# Designing a minibinder against RidA

Target, the enamine deaminase RidA from Pseudomonadota: MSKIERLRLPEDDATFGSNRIFDLFQYSPAVTANGLVFVAGQIGLRADGSIPEDSKEQIEVAFRRIEAVLQHLDLDFTDVVELVSYHVDIGSQLATFREVKERYIRSDFPAWTILGVASLARPELIVEIKVVAATRK

Starting design, a 91-residue minibinder: NRREARRRARLSIFLIFLIGYADGALRGMPGESEAARERLRRVIEALEEAFEASQDPGRITVEELARTIRELLERLRAIGIPLDNFRPVDD

The site combines the target's helical residues Arg20, Ile21, Leu24 and Phe25 with loops around Ser18, Ile43 to Ile51, and Ala121 to Leu125. The binder meets it mainly through its first helix, with further contacts from its second helix and a loop near its C-terminus.

All structures and outcomes here come from computation, and none is an experimental measurement. Each trial is compared with the running best, and its mutations are carried forward only if they improve on it.

## Trial 1: F17L + R27F

What happens when the binder's first helix takes leucine at 17 and phenylalanine at 27?

Result: The pair is expected to reduce affinity sharply, and no reliable binding pose emerges. Binder Phe17 normally lies against target Ile21, Phe25, Ile43, Leu45, Ala121 and Arg122, while binder Arg27 forms a salt bridge with target Glu11. Leucine may underfill that largely hydrophobic pocket, and phenylalanine cannot make the bridge.

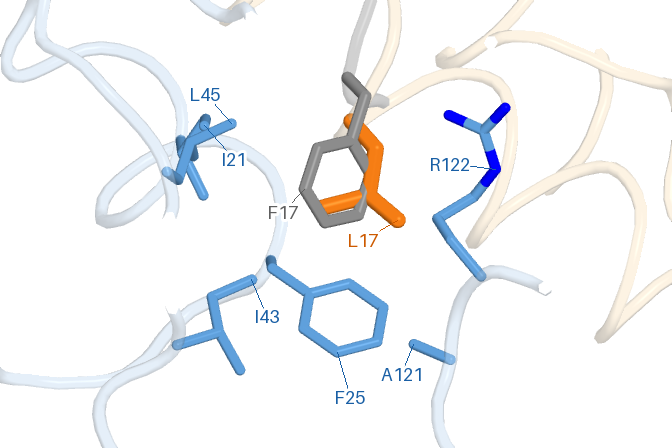
F17L beside target Ile21, Phe25, Ile43 and Arg122, with the old side chain gray, the new one orange and target residues blue. These views use one predicted model apiece and draw its polar contacts as dashes; the text follows the consensus of the predictions, so the two can differ.

## Trial 2: I13V + I16M

Can valine and methionine replace these first-helix isoleucines?

Result: The change is computed to be unfavorable. The shorter binder Val13 keeps target Ala121 but loses Phe25. Binder Met16 keeps target Leu24 and Phe25 but loses Ile21. Thinner hydrophobic packing is a plausible cause.

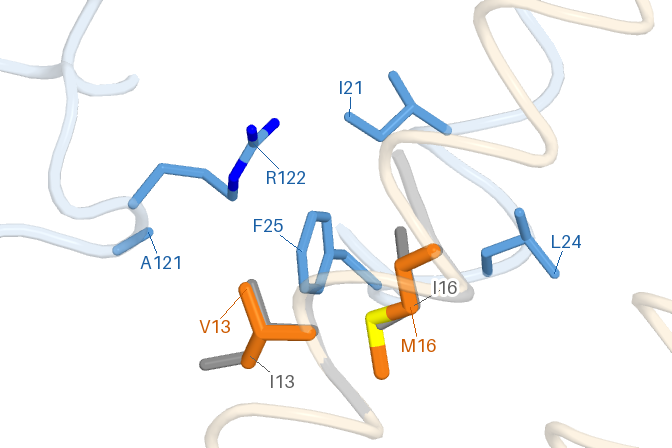
I13V and I16M with target Ile21, Leu24, Phe25 and Ala121.

## Trial 3: F17E + N85I

How does the binder fare with glutamate at 17 and isoleucine in its loop?

Result: A large reduction in affinity is expected, with no dependable pose. Glutamate brings a charge to Phe17's mostly nonpolar pocket, which is probably costly. Isoleucine also replaces the binder's polar Asn85, which rests against target Ser50.

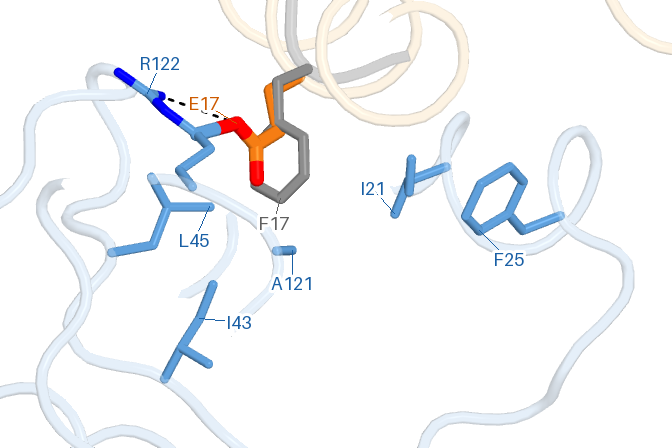
F17E with target Ile21, Phe25, Ile43, Leu45 and Arg122.

## Trial 4: R27Q + F51V

What follows from neutralizing binder Arg27 and shrinking second-helix Phe51?

Result: Predicted affinity is essentially unchanged. Binder Gln27 gives up the salt bridge and only grazes target Glu11 and Asp12, while Val51 loses the contact with target Leu24. Neither original interaction seems essential.

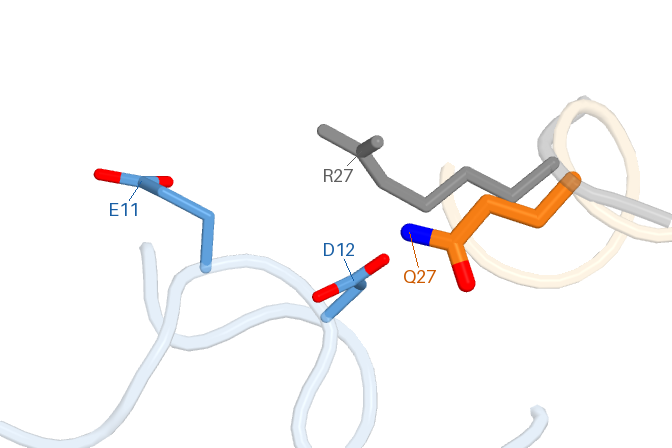
R27Q near target Glu11 and Asp12, with the old binder superimposed on the new pose.

## Trial 5: F17L + R27V

What if leucine at 17 is paired with valine at 27?

Result: This is computed to be strongly unfavorable, and the binder finds no convincing pose. Both the pocket ring and the bridge to target Glu11 are removed. Since trial 4 tolerates losing that bridge, suspicion falls mainly on F17L.

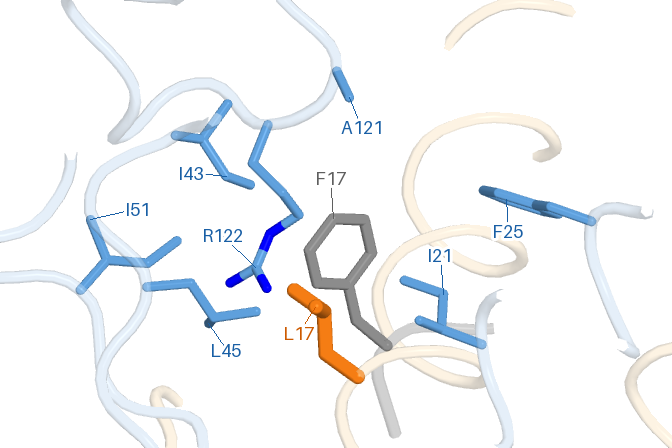
F17L with target Ile21, Phe25, Ile43, Ile51 and Arg122.

## Trial 6: F17Q + G20L

How do a polar residue at 17 and a larger one at 20 behave together?

Result: They are expected to reduce affinity greatly, leaving the pose uncertain. Glutamine probably suits the hydrophobic pocket poorly. Leucine adds bulk where binder Gly20 only brushes target Ser18 and Arg20, so crowding may also contribute.

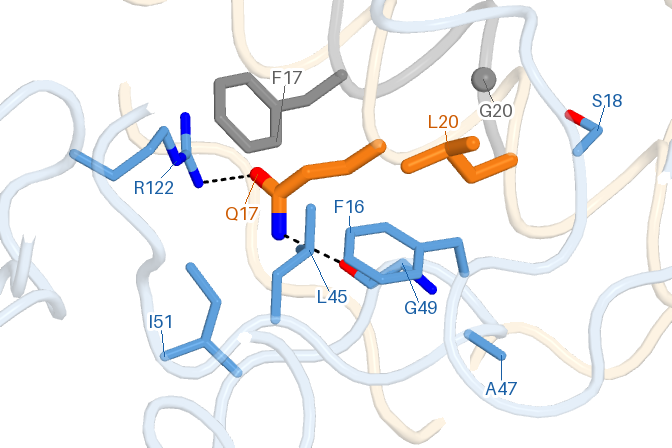
F17Q and G20L with target Ser18, Leu45, Ile51 and Arg122.

## Trial 7: I16F + G24H

What do two new rings on the first helix do?

Result: They are computed to be unfavorable. Binder Phe16 trades target Leu24 for Tyr27. His24, replacing a glycine that skims target Ser18, meets target Ala47 and Asp48 and hydrogen-bonds to the Ala47 backbone. However, the pose shifts, and binder Ile13 and Phe17 both lose target Phe25, which may outweigh the new contacts.

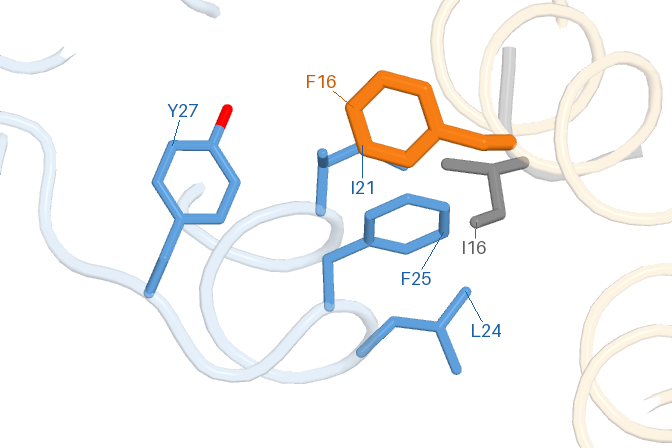
I16F with target Ile21, Leu24, Phe25 and Tyr27.

## Trial 8: I19M + F86Y

What comes of methionine in the first helix and tyrosine in the loop?

Result: The pair is computed to be neutral. Binder Met19 keeps target Leu24 and adds Arg20. Tyr86 hydrogen-bonds to the backbone of target Gly49, which Phe86 hardly reaches. Binder Arg27 swaps its salt bridge from target Glu11 to Asp12. Extra contacts do not guarantee a gain.

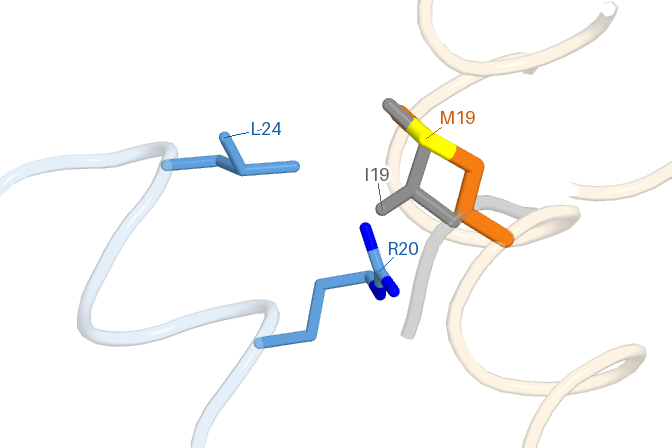
I19M with target Arg20 and Leu24.

## Trial 9: I16M + N85H

How does methionine at 16 fare alongside histidine at 85?

Result: Little change in affinity is expected. Binder Met16 touches target Ile21 and Phe25 but not Leu24, and His85 keeps target Ser50. Binder Ile13 and Phe17 lose target Phe25, perhaps offset by a new salt bridge from binder Asp23 to target Arg20. Methionine's tolerance here hints that I13V matters in trial 2.

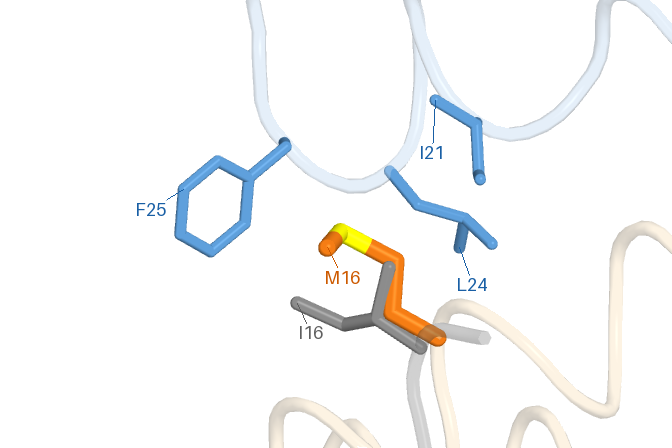
I16M with target Ile21, Leu24 and Phe25.

## Trial 10: F17M + D23E

What happens with a flexible hydrophobic residue at 17 and a longer acid at 23?

Result: The combination is computed to be highly unfavorable, with no trustworthy pose. Lengthening binder Asp23 may disturb its contacts with target Ser18 and Arg20. Still, every Phe17 replacement shares this outcome, suggesting that the pocket needs the ring, although none is tested alone.

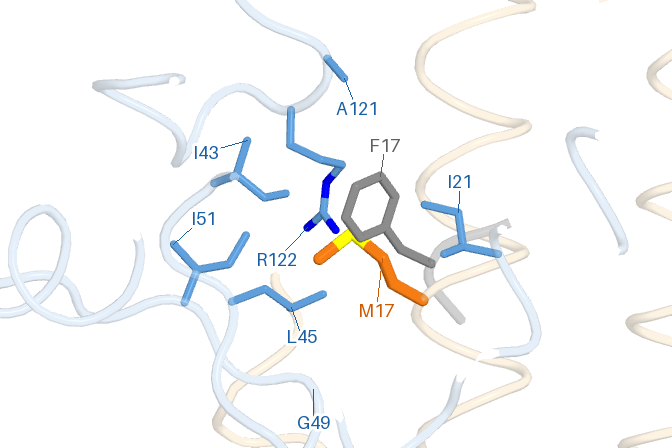
F17M with target Ile21, Ile43, Leu45 and Arg122.

## Trial 11: G24S + E48K

What is the effect of serine at 24 plus a charge reversal in the second helix?

Result: Affinity is expected to stay about level. Binder Lys48 replaces a salt bridge to target Arg20 with neighboring like charges, and binder Arg27 loses target Glu11. New hydrogen bonds may compensate: binder Ser24 reaches the backbone of target Ala47, and binder Arg87 makes a backbone bond with target Glu124.

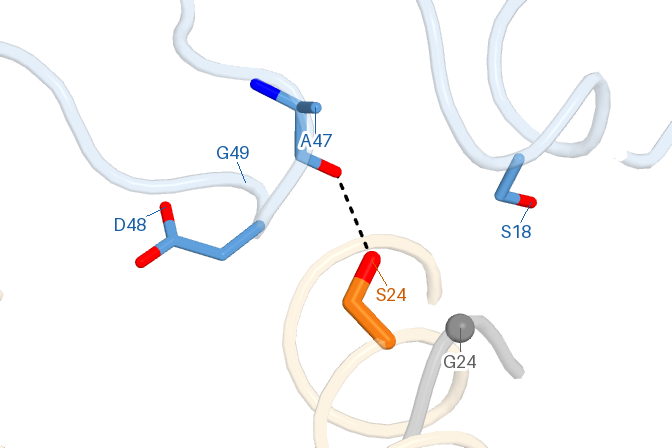
G24S with target Ser18, Ala47, Asp48 and Gly49.

## Trial 12: F14L + I19T

How does the first helix respond to smaller side chains at 14 and 19?

Result: The computed effect is negligible. Binder Leu14 only grazes target Arg122, against which Phe14 rests. Thr19 still meets target Leu24, though binder Phe51 loses it. Both mutated positions appear forgiving.

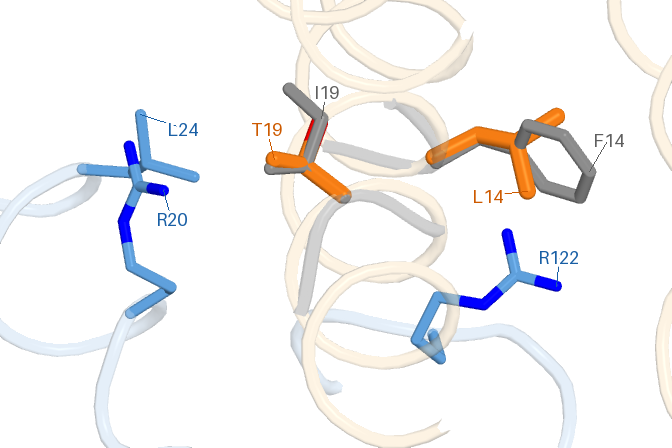
F14L and I19T with target Arg20, Leu24 and Arg122.

## Trial 13: F14L + E48D

What if leucine at 14 accompanies a shorter acid at 48?

Result: The pair is expected to enhance affinity and becomes the running best. Binder Leu14 holds the contact with target Arg122, and binder Asp48 preserves the salt bridge to target Arg20. Binder Ile13, Ile19 and Arg87 gain contacts with target Arg122, Arg20 and Pro123, respectively. The binder may sit more snugly, but neither mutation can be credited alone.

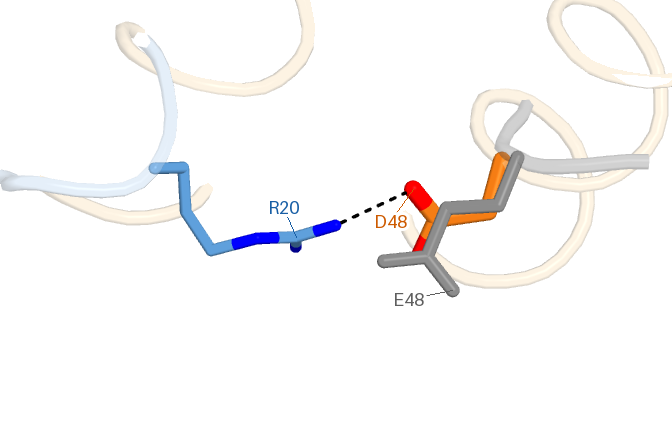
E48D with target Arg20.

## Trial 14: G20V + N85Q

On the design carrying F14L + E48D, what do valine at 20 and glutamine at 85 do?

Result: They are computed to be strongly favorable and join the running best. Binder Val20 nestles against target Arg20 and Ile21, plausibly filling space that glycine leaves empty. Gln85 retains Asn85's contact with target Ser50 and its hydrogen bond to the Ile51 backbone.

Binder Phe17 gains target Ile51, and binder Arg27 meets target Gly17 and hydrogen-bonds to the Ala47 backbone. Some contacts lapse, including binder Ile16 with target Ile21 and binder Asp23 with target Ser18. The gain belongs to the pair.

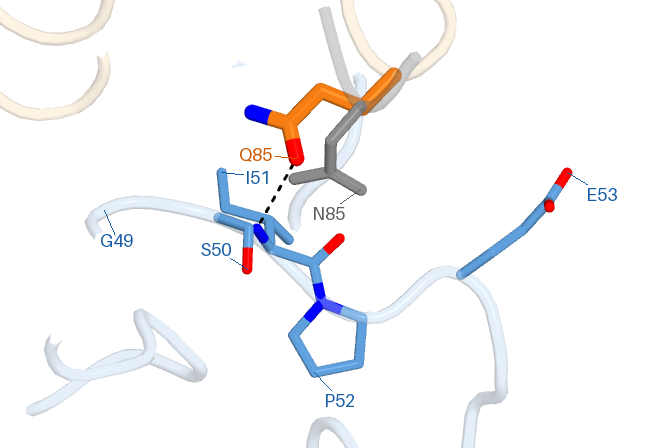
N85Q with target Gly49, Ser50, Ile51 and Pro52.

## Trial 15: L73M + D84S

What do mutations in the binder's third helix and loop contribute?

Result: No appreciable change in affinity is expected. That fits their location, since neither position has a lasting contact with the target before or after.

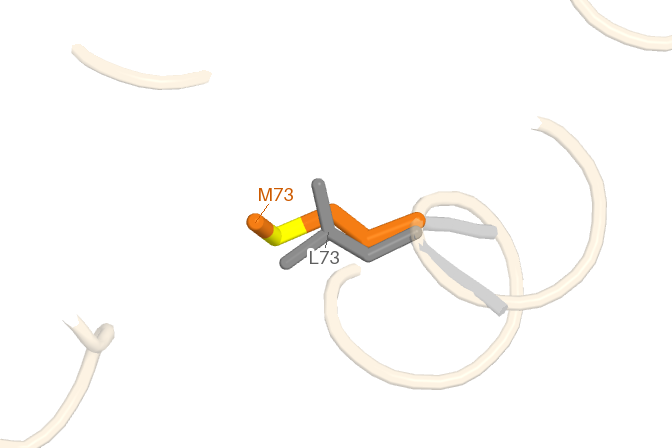
L73M, with no target residue close enough to be drawn.

## Trial 16: V20D + D23E

How do these acidic side chains fare near target Arg20?

Result: They are expected to reduce affinity. Binder Asp20 still touches target Ile21 but loses Arg20, while Glu23 keeps Asp23's salt bridge to it. Binder Ile13 loses target Arg122, and binder Arg87 loses its backbone bond with target Glu124. A charge probably fits poorly in valine's place beside Ile21.

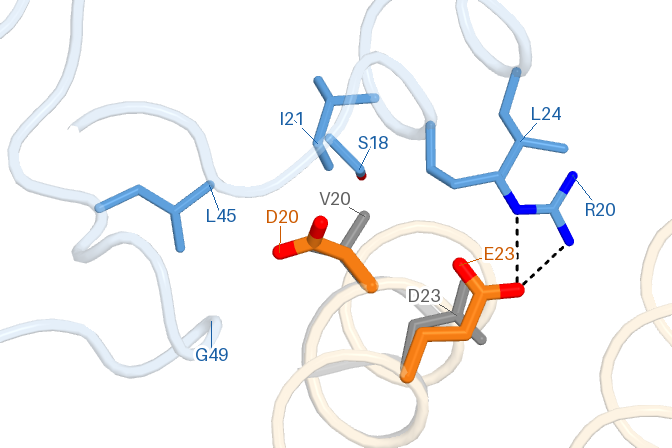
V20D and D23E with target Ser18, Arg20, Ile21 and Leu24.

## The overall best design

The best design comes from trial 14 and carries F14L + G20V + E48D + N85Q. Its interface is predicted with confidence, and it is computed to be far more favorable than the start.

Final sequence: NRREARRRARLSILLIFLIVYADGALRGMPGESEAARERLRRVIEALDEAFEASQDPGRITVEELARTIRELLERLRAIGIPLDQFRPVDD

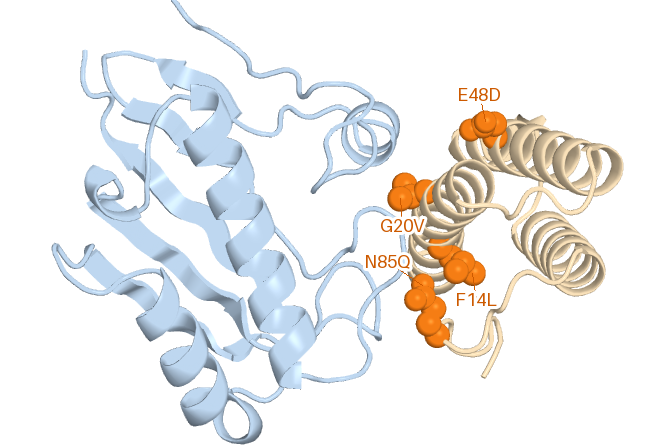
The final complex, with the target pale blue, the binder pale orange and side chains that differ from the start as orange spheres.

## What this target wants from a binder

The predictions favor a hydrophobic helix face centered on binder Phe17, set among target Ile21, Phe25, Ile43, Ile51, Ala121 and Arg122. Binder Ile13, Leu14 and Ile16 flank it, and a compact nonpolar residue, valine, suits binder position 20.

Around this core, they favor aspartates at binder 23 and 48 pairing with target Arg20, and an amide at binder 85 bonding to the backbone of target Ile51. Binder positions 19, 27 and 51 appear more tolerant.

The changes to avoid, each inferred from paired mutations, are replacing Phe17, shortening Ile13, placing an acid at 20, and adding rings at 16 and 24 together.